The target was a glutaredoxin family protein from Pseudomonadota: MHTLTLYHRAGCHLCDDMLQELERMGPDVGFVISRVDIDADPALARRFNEKIPVLALGEDIICCHRLDERVLRQALSDG

The starting antibody Fv, with its heavy chain (HC) and light chain (LC) each numbered sequentially, was: VH: EVKLEESGGGLVQPGGSMKLSCAASGFDISKYEMDWVRQSPEKGLEWVAEIMKLIGTDAIHYAESVKGRFTVSRDDSKSSVYLQMNSLRAEDTGIYYCSGNSLAYWGQGTLVTVSA VL: QVVLTQSPGIMSASPGEKVTITCSASSSVGYMYWFQQKPGTSPKLWIYSNSKLASGVPARFRGSGSGTSYSLTISRMEAEDAATYYCQQGYYYPYTFGGGTKLEIK

Here is the predicted structure of the unmutated complex.
Amino acid sequence: MHTLTLYHRAGCHLCDDMLQELERMGPDVGFVISRVDIDADPALARRFNEKIPVLALGEDIICCHRLDERVLRQALSDG
Amino acid sequence: EVKLEESGGGLVQPGGSMKLSCAASGFDISKYEMDWVRQSPEKGLEWVAEIMKLIGTDAIHYAESVKGRFTVSRDDSKSSVYLQMNSLRAEDTGIYYCSGNSLAYWGQGTLVTVSA
Amino acid sequence: QVVLTQSPGIMSASPGEKVTITCSASSSVGYMYWFQQKPGTSPKLWIYSNSKLASGVPARFRGSGSGTSYSLTISRMEAEDAATYYCQQGYYYPYTFGGGTKLEIK
């Protein structure tokens, strides 16, 4: 069971889209999503403001803006 | 202290090639997006390219005006980012900045002049 | 691509005067950034996320706006504020900058 971090902001359409896609595939792939609102942390806001949604596994970034399902599946199978 | 230092600029004729380097210290370029931005009196500031490390690959984006002619790359072991510029045109003339972490860090720039 | 139009292109202000610089986007964007540049130096991040001041930026600066309309305001002009200011959007590729506003001290 892997934990994915989804960096997001309220009112972000791309963030909502990515979350929907993740929730659709999650039951079959075996991960949980930890959502982090970047506006709650000035350091995260500064770093990710133009990149959200950002999907990460630990410190490694899987994708930005749009879900890369192929890379996500590869990252989860390797680890 | 974060430092970015660009090098490799100079005079080149139209149609020529040039490779810019950006040496980074004080942060890990593998964990941040790195960008090239250029500036000229005629066009002002213009974003050129971005590279960001993803698992198993790089996420790379280019401005339409340079797509197909410029290639951005990085070498994490040397803490460096590169911009290979081919088929150069007069409108590519400008100061080229290396920038990181959502344009929060900037180098001092390297001048590229494309002139016959 | 999203075109950012800054107004005015050049302006002068006396010390203590309120300054407003505008940036209009050709389509709605989520965030606007502002950069300050002085001659012979690289741009510096000044305002991020529409209204948040970068480290070291004086409190007399304020950013505001949403959608297609954004502004940078200096409540009381100081000599050190003379510079060129650029707005920038990073919501859509390609990232784009405004044409700049050159702010001079009288």

All structures and binding changes described here were computed, and none was measured in the laboratory.

## LC G90A and Y93V

Both mutations lay in CDR-L3, where G90 had no stable target contact and Y93 grazed target K51. In the model, they probably left binding about as tight as before, so the starting design remained the template, the best design so far. A90 rested against target E50, while V93 made no lasting contact, and small gains and losses may have cancelled.

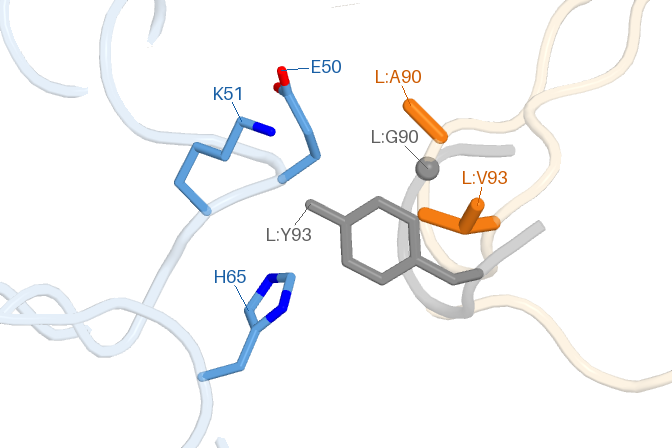
LC G90A and Y93V near target E50, K51 and H65, with old side chains gray, new ones orange and target residues blue. Each close-up shows one of several predicted models, with close polar atoms joined by dashes; the discussion ignores those that don't recur across predictions.

## LC Q88V and Y91Q

Neither CDR-L3 residue had held a steady contact with the target. The mutant's predicted grip loosened greatly, and it was discarded. It could not be placed reliably on the target, and the original contacts did not explain why.

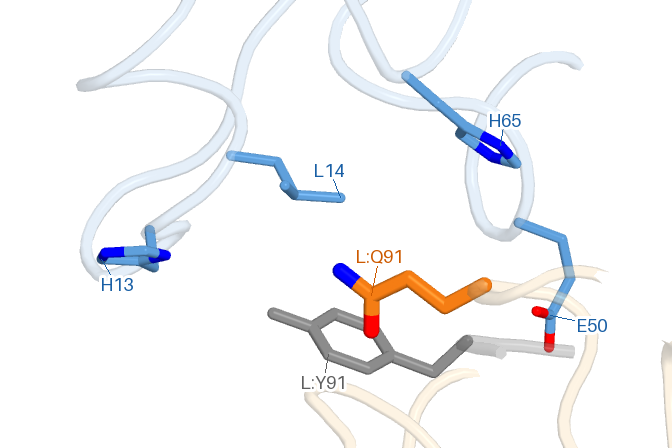
LC Y91Q near target H13, L14, E50 and H65.

## HC L54S

L54, in CDR-H2, had lain against target I61. The predicted outlook for binding was negative, and leucine was kept. No dependable complex emerged. Serine, small and polar, probably could not cover the nonpolar I61 side chain.

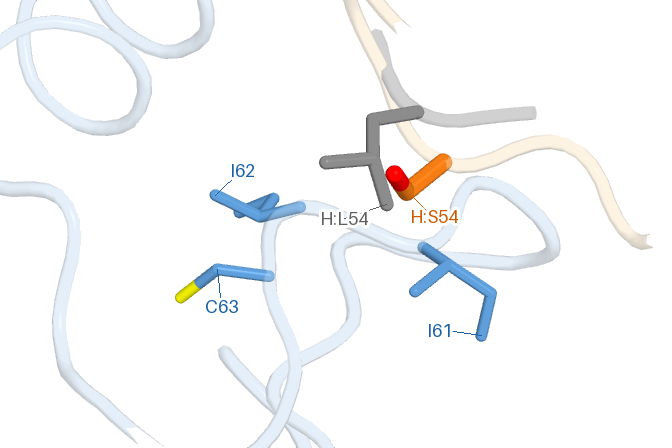
HC L54S beside target I61, I62 and C63.

## HC T57S and S102G, LC Y93S

T57 in CDR-H2 had no lasting contact, S102 in CDR-H3 brushed target R46 and R47, and LC Y93 brushed target K51. The computed effect on binding was detrimental, and the template stood. The binding mode became uncertain. Each mutation trimmed a side chain, but none could be blamed individually.

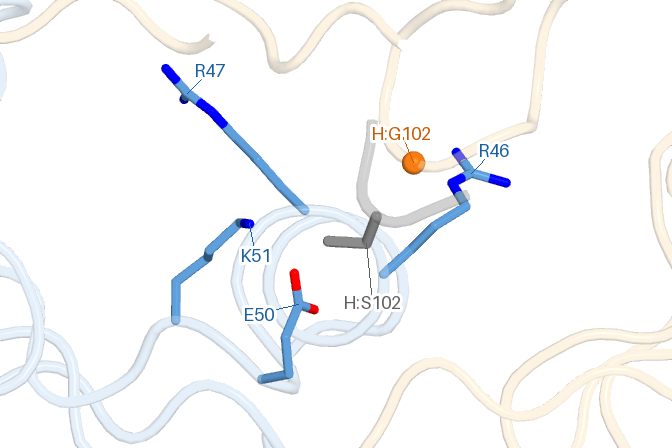
HC S102G near target R46, R47, E50 and K51.

## HC M52Y, LC Y33L and S55Q

M52 in CDR-H2 had leaned on target I61, whereas Y33 (CDR-L1) and S55 (CDR-L2) had no stable contacts. Against the template, the mutant was predicted to be a far poorer binder and was dropped. It found no convincing orientation. A rigid ring may have fitted beside I61 less well than flexible methionine, though the LC mutations could also have been responsible.

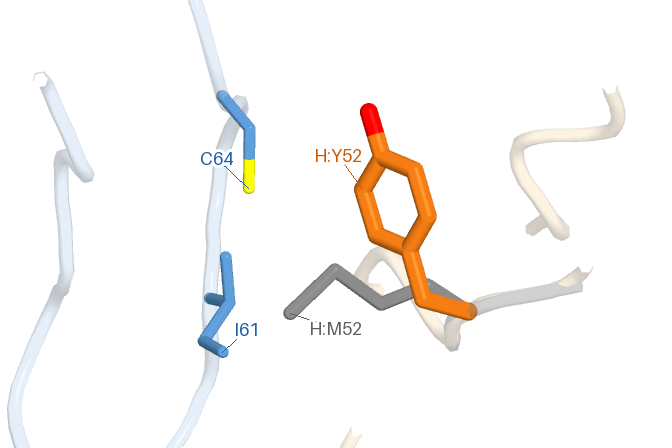
HC M52Y, laid onto the template's pose, near target I61 and C64.

## LC Y48F

This framework tyrosine had made no persistent target contact. Its replacement probably left modelled binding just as tight, and was not adopted. F48 lay against target R46, and HC E33 gained a salt bridge to target K51, without a net benefit. The hydroxyl appeared dispensable.

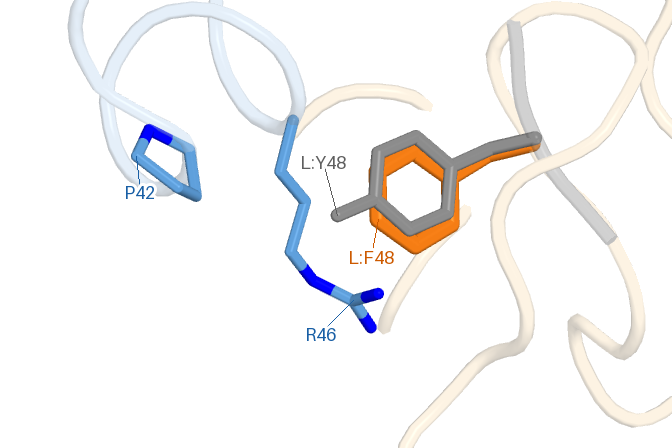
LC Y48F beside target P42 and R46.

## HC S102Y, LC Y31Q and G90K

HC S102 had lightly touched target R46 and R47, while LC Y31 (CDR-L1) and G90 had no steady contacts. The predicted grip weakened sharply, leaving the template unchanged. No reliable complex was obtained. Large side chains at the formerly small positions 102 and 90 may have crowded the interface.

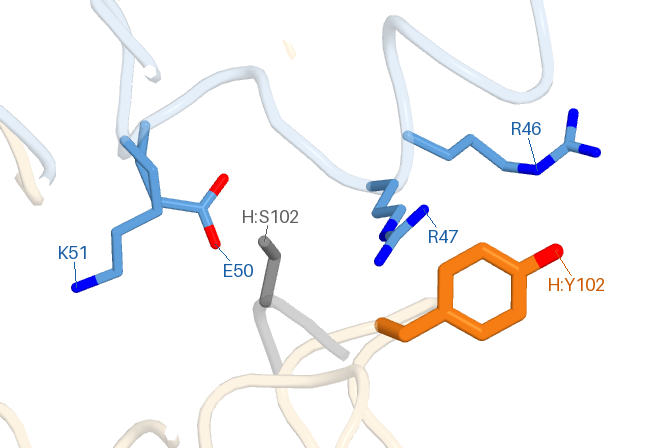
HC S102Y near target R46, R47, E50 and K51.

## HC K31Y

K31 in CDR-H1 had formed a salt bridge with target E59 and a backbone hydrogen bond to target R47. The computed binding outlook was strongly negative, so lysine stayed. The mutant had no well-defined position on the target. Tyrosine could in principle keep the backbone bond but not the salt bridge, suggesting that positive charge mattered here.

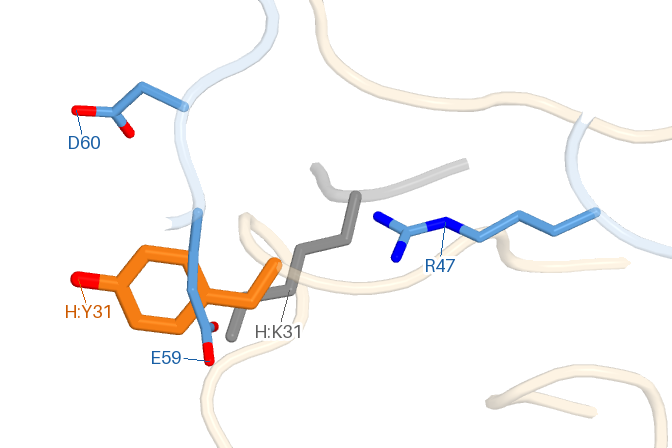
HC K31Y near target R47, E59 and D60.

## HC Y32Q and L54H, LC Y93F

HC Y32 in CDR-H1 had rested on target R47, HC L54 on target I61, and LC Y93 had grazed target K51. The predicted effect was about neutral, and the template was retained. Q32 only skimmed R47, and HC K31 lost its backbone bond to that residue. However, H54 met target I61 and C64, and F93 lay against target E50 and K51, which may have compensated.

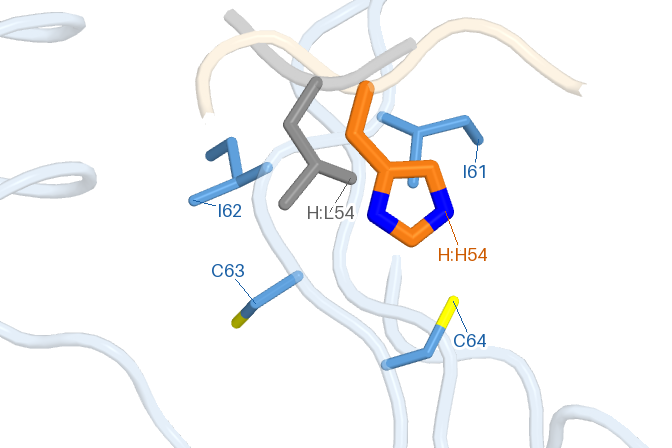
HC L54H beside target I61, I62, C63 and C64.

## HC Y32F and L54Y, LC Y31R

HC Y32 and L54 had covered target R47 and I61, respectively, and LC Y31 had no stable contact. The mutant was predicted to bind far more poorly than the template and was set aside. Its placement was unresolved. Tyrosine may have been too large for a site that accepted histidine, but its effect was not isolated.

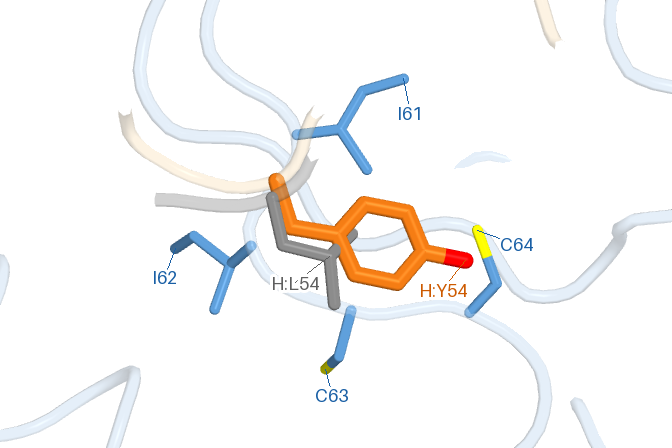
HC L54Y beside target I61, I62, C63 and C64.

## LC G30R

G30 in CDR-L1 had no lasting contact with the target. With arginine, modelled binding was probably much tighter, and this mutant became the template. R30 formed a salt bridge with target D39 and lay against target R9 despite their like charges. LC Y31 gained a hydrogen bond to D39, and HC N101 a backbone hydrogen bond to target R46, although HC M52 left target I61. The long side chain seemed to anchor CDR-L1 and help settle other loops onto the target.

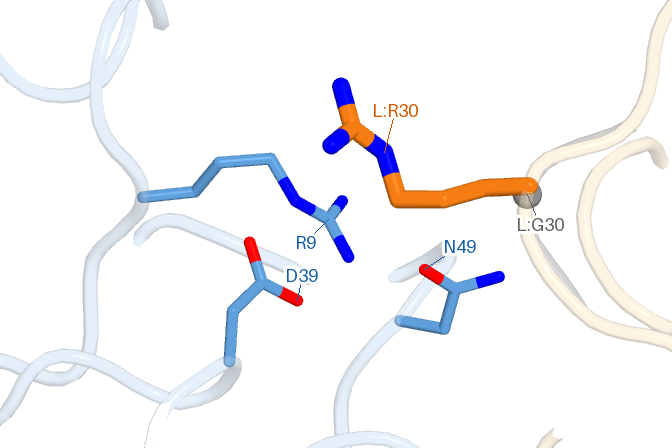
LC G30R near target R9, D39 and N49, with the old binder laid onto the new pose.

## HC N101D, LC K52Y

N101 in CDR-H3 had made the backbone bond to target R46, and K52 in CDR-L2 had rested on target P42. The predicted grip tightened, and both mutations were carried forward. D101 kept the backbone bond and added a salt bridge to R46, while Y52 stayed against P42. Aspartate offered a complementary charge with little change in shape, and aromatic rings stack well on proline, so either could have contributed.

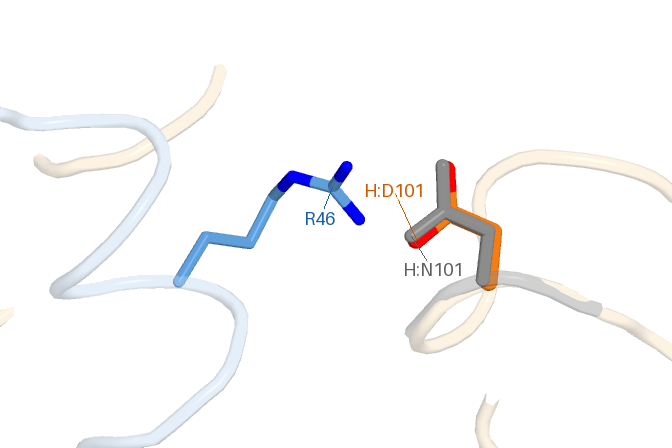
HC N101D beside target R46.

## HC S102L, LC R30S and Y95I

HC S102 had contacted target R46, including through a backbone hydrogen bond. LC R30 had engaged target R9 and D39, and LC Y95 in CDR-L3 had hydrogen-bonded to target E50 and K51. The predicted outlook was strongly negative, and the template stood. L102 kept its hold on R46 and reached target R47, but S30 lost the salt bridge and I95 had no steady contact. The loss of these LC polar interactions was the likelier cause.

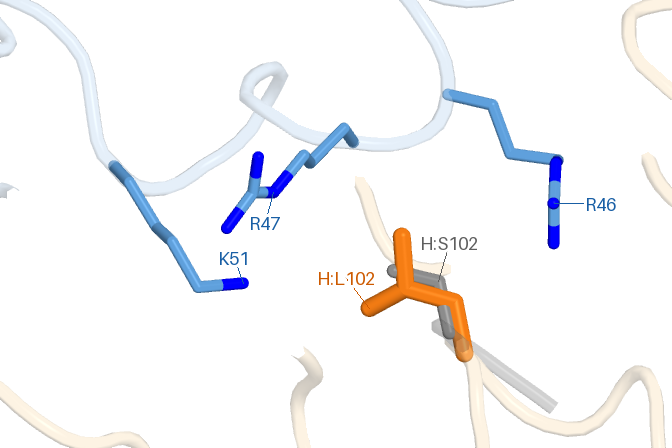
HC S102L near target R46, R47 and K51.

## LC G90S, Y91S and Y93K

In CDR-L3, G90 had skimmed target N49 and E50, Y91 had lain against N49, and Y93 had hydrogen-bonded to E50. The computed effect on binding was favorable, and the mutant became the template. S90 remained peripheral, S91 hydrogen-bonded to N49, and K93 formed a salt bridge with E50. Together these apparently outweighed the nearness of K93 to the positive target K51 and the loss of the salt bridge between LC R30 and target D39.

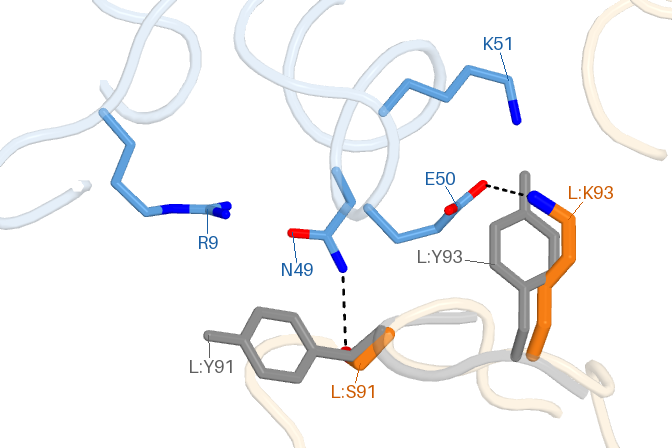
LC Y93K and Y91S near target R9, N49, E50 and K51.

## LC Y48T

In this template, the framework Y48 had lain across target P42 and R46. The mutant was predicted to be an essentially unchanged binder, and tyrosine was kept. T48 only brushed R46, while HC S102 gained contact with it. The ring thus appeared to contribute little that neighbors could not replace.

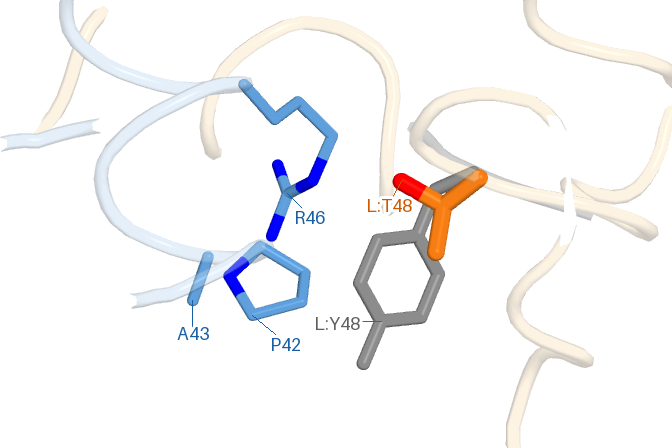
LC Y48T near target P42, A43 and R46.

## HC D101N, LC K93Y

HC D101 and LC K93 had formed salt bridges with target R46 and E50, respectively. Restoring the starting residues probably left modelled binding much weaker, and both charges were retained. N101 kept the backbone bond, and Y93 touched E50 and hydrogen-bonded to target K51, but both salt bridges vanished, as did that of HC K31 with target E59. Neutral contacts seemed a poor substitute for charge pairing, although the two reversions were not separated.

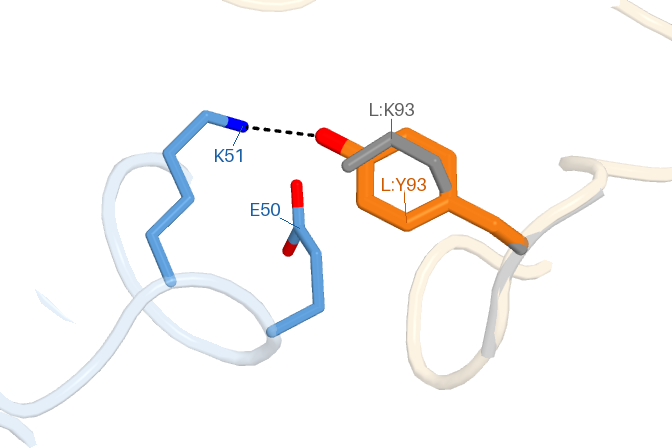
LC K93Y beside target E50 and K51.

## HC E50P and D101Y, LC Y95F

HC E50 in CDR-H2 had paired with target K51 while lying close to target E50. HC D101 had paired with target R46, and LC Y95 had hydrogen-bonded to target E50 and K51. The predicted grip loosened greatly, and the mutant was dropped. No trustworthy complex was found. Removing the carboxylates and the hydroxyl plausibly stripped the polar interface, and proline may also have distorted the backbone.

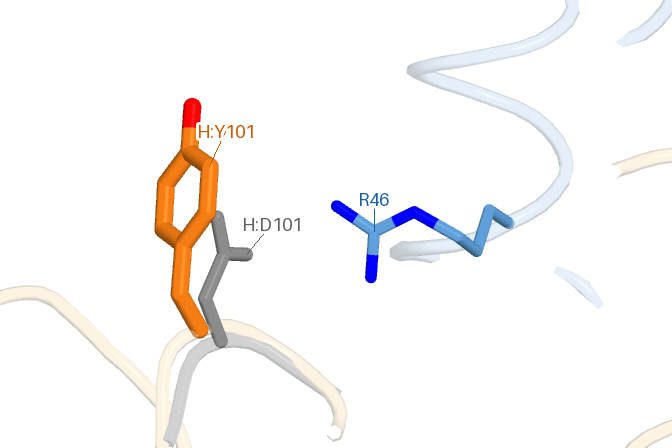
HC D101Y, laid onto the template's pose, beside target R46.

## The resulting design

The best design carried HC N101D and LC G30R, K52Y, G90S, Y91S and Y93K. It had a confidently modelled interface and was predicted to bind far better than the start.

Its sequence was: VH: EVKLEESGGGLVQPGGSMKLSCAASGFDISKYEMDWVRQSPEKGLEWVAEIMKLIGTDAIHYAESVKGRFTVSRDDSKSSVYLQMNSLRAEDTGIYYCSGDSLAYWGQGTLVTVSA VL: QVVLTQSPGIMSASPGEKVTITCSASSSVRYMYWFQQKPGTSPKLWIYSNSYLASGVPARFRGSGSGTSYSLTISRMEAEDAATYYCQQSSYKPYTFGGGTKLEIK

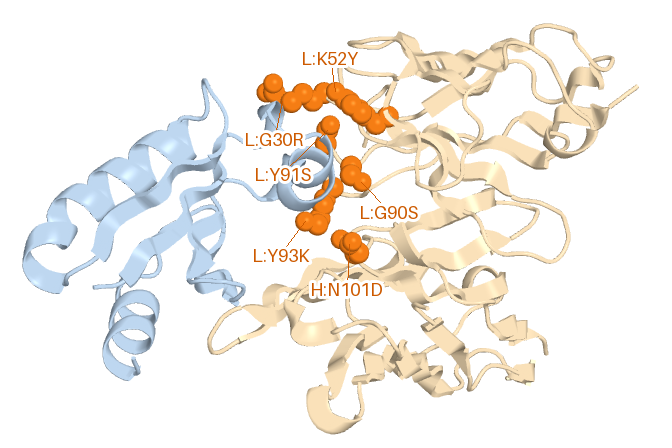
The final complex, with the target pale blue, the binder pale orange and side chains differing from the start as orange spheres.

The predictions favored complementary charges along the target's polar surface: lysine at HC 31 for target E59 and D60, aspartate at HC 101 for target R46, lysine at LC 93 for target E50, and glutamates at HC 33 and 50 for target K51. Arginine at LC 30, near target R9 and D39, gave a large predicted gain on its own, although its salt bridge did not persist. Hydroxyls at LC 31, 91 and 95 supplied hydrogen bonds to target D39, N49 and the E50/K51 pair, respectively.

Nonpolar HC M52, L54 and I55 covered target I61, with I55 also bonding to its backbone, and aromatic HC Y32 and LC Y52 rested on target R47 and P42. LC 48 tolerated substitution. The predictions disfavored removing the paired charges, shrinking HC 54 to serine and, less certainly because other mutations accompanied them, placing tyrosine at HC 52, 54 or 102 or losing the hydroxyl at LC 95.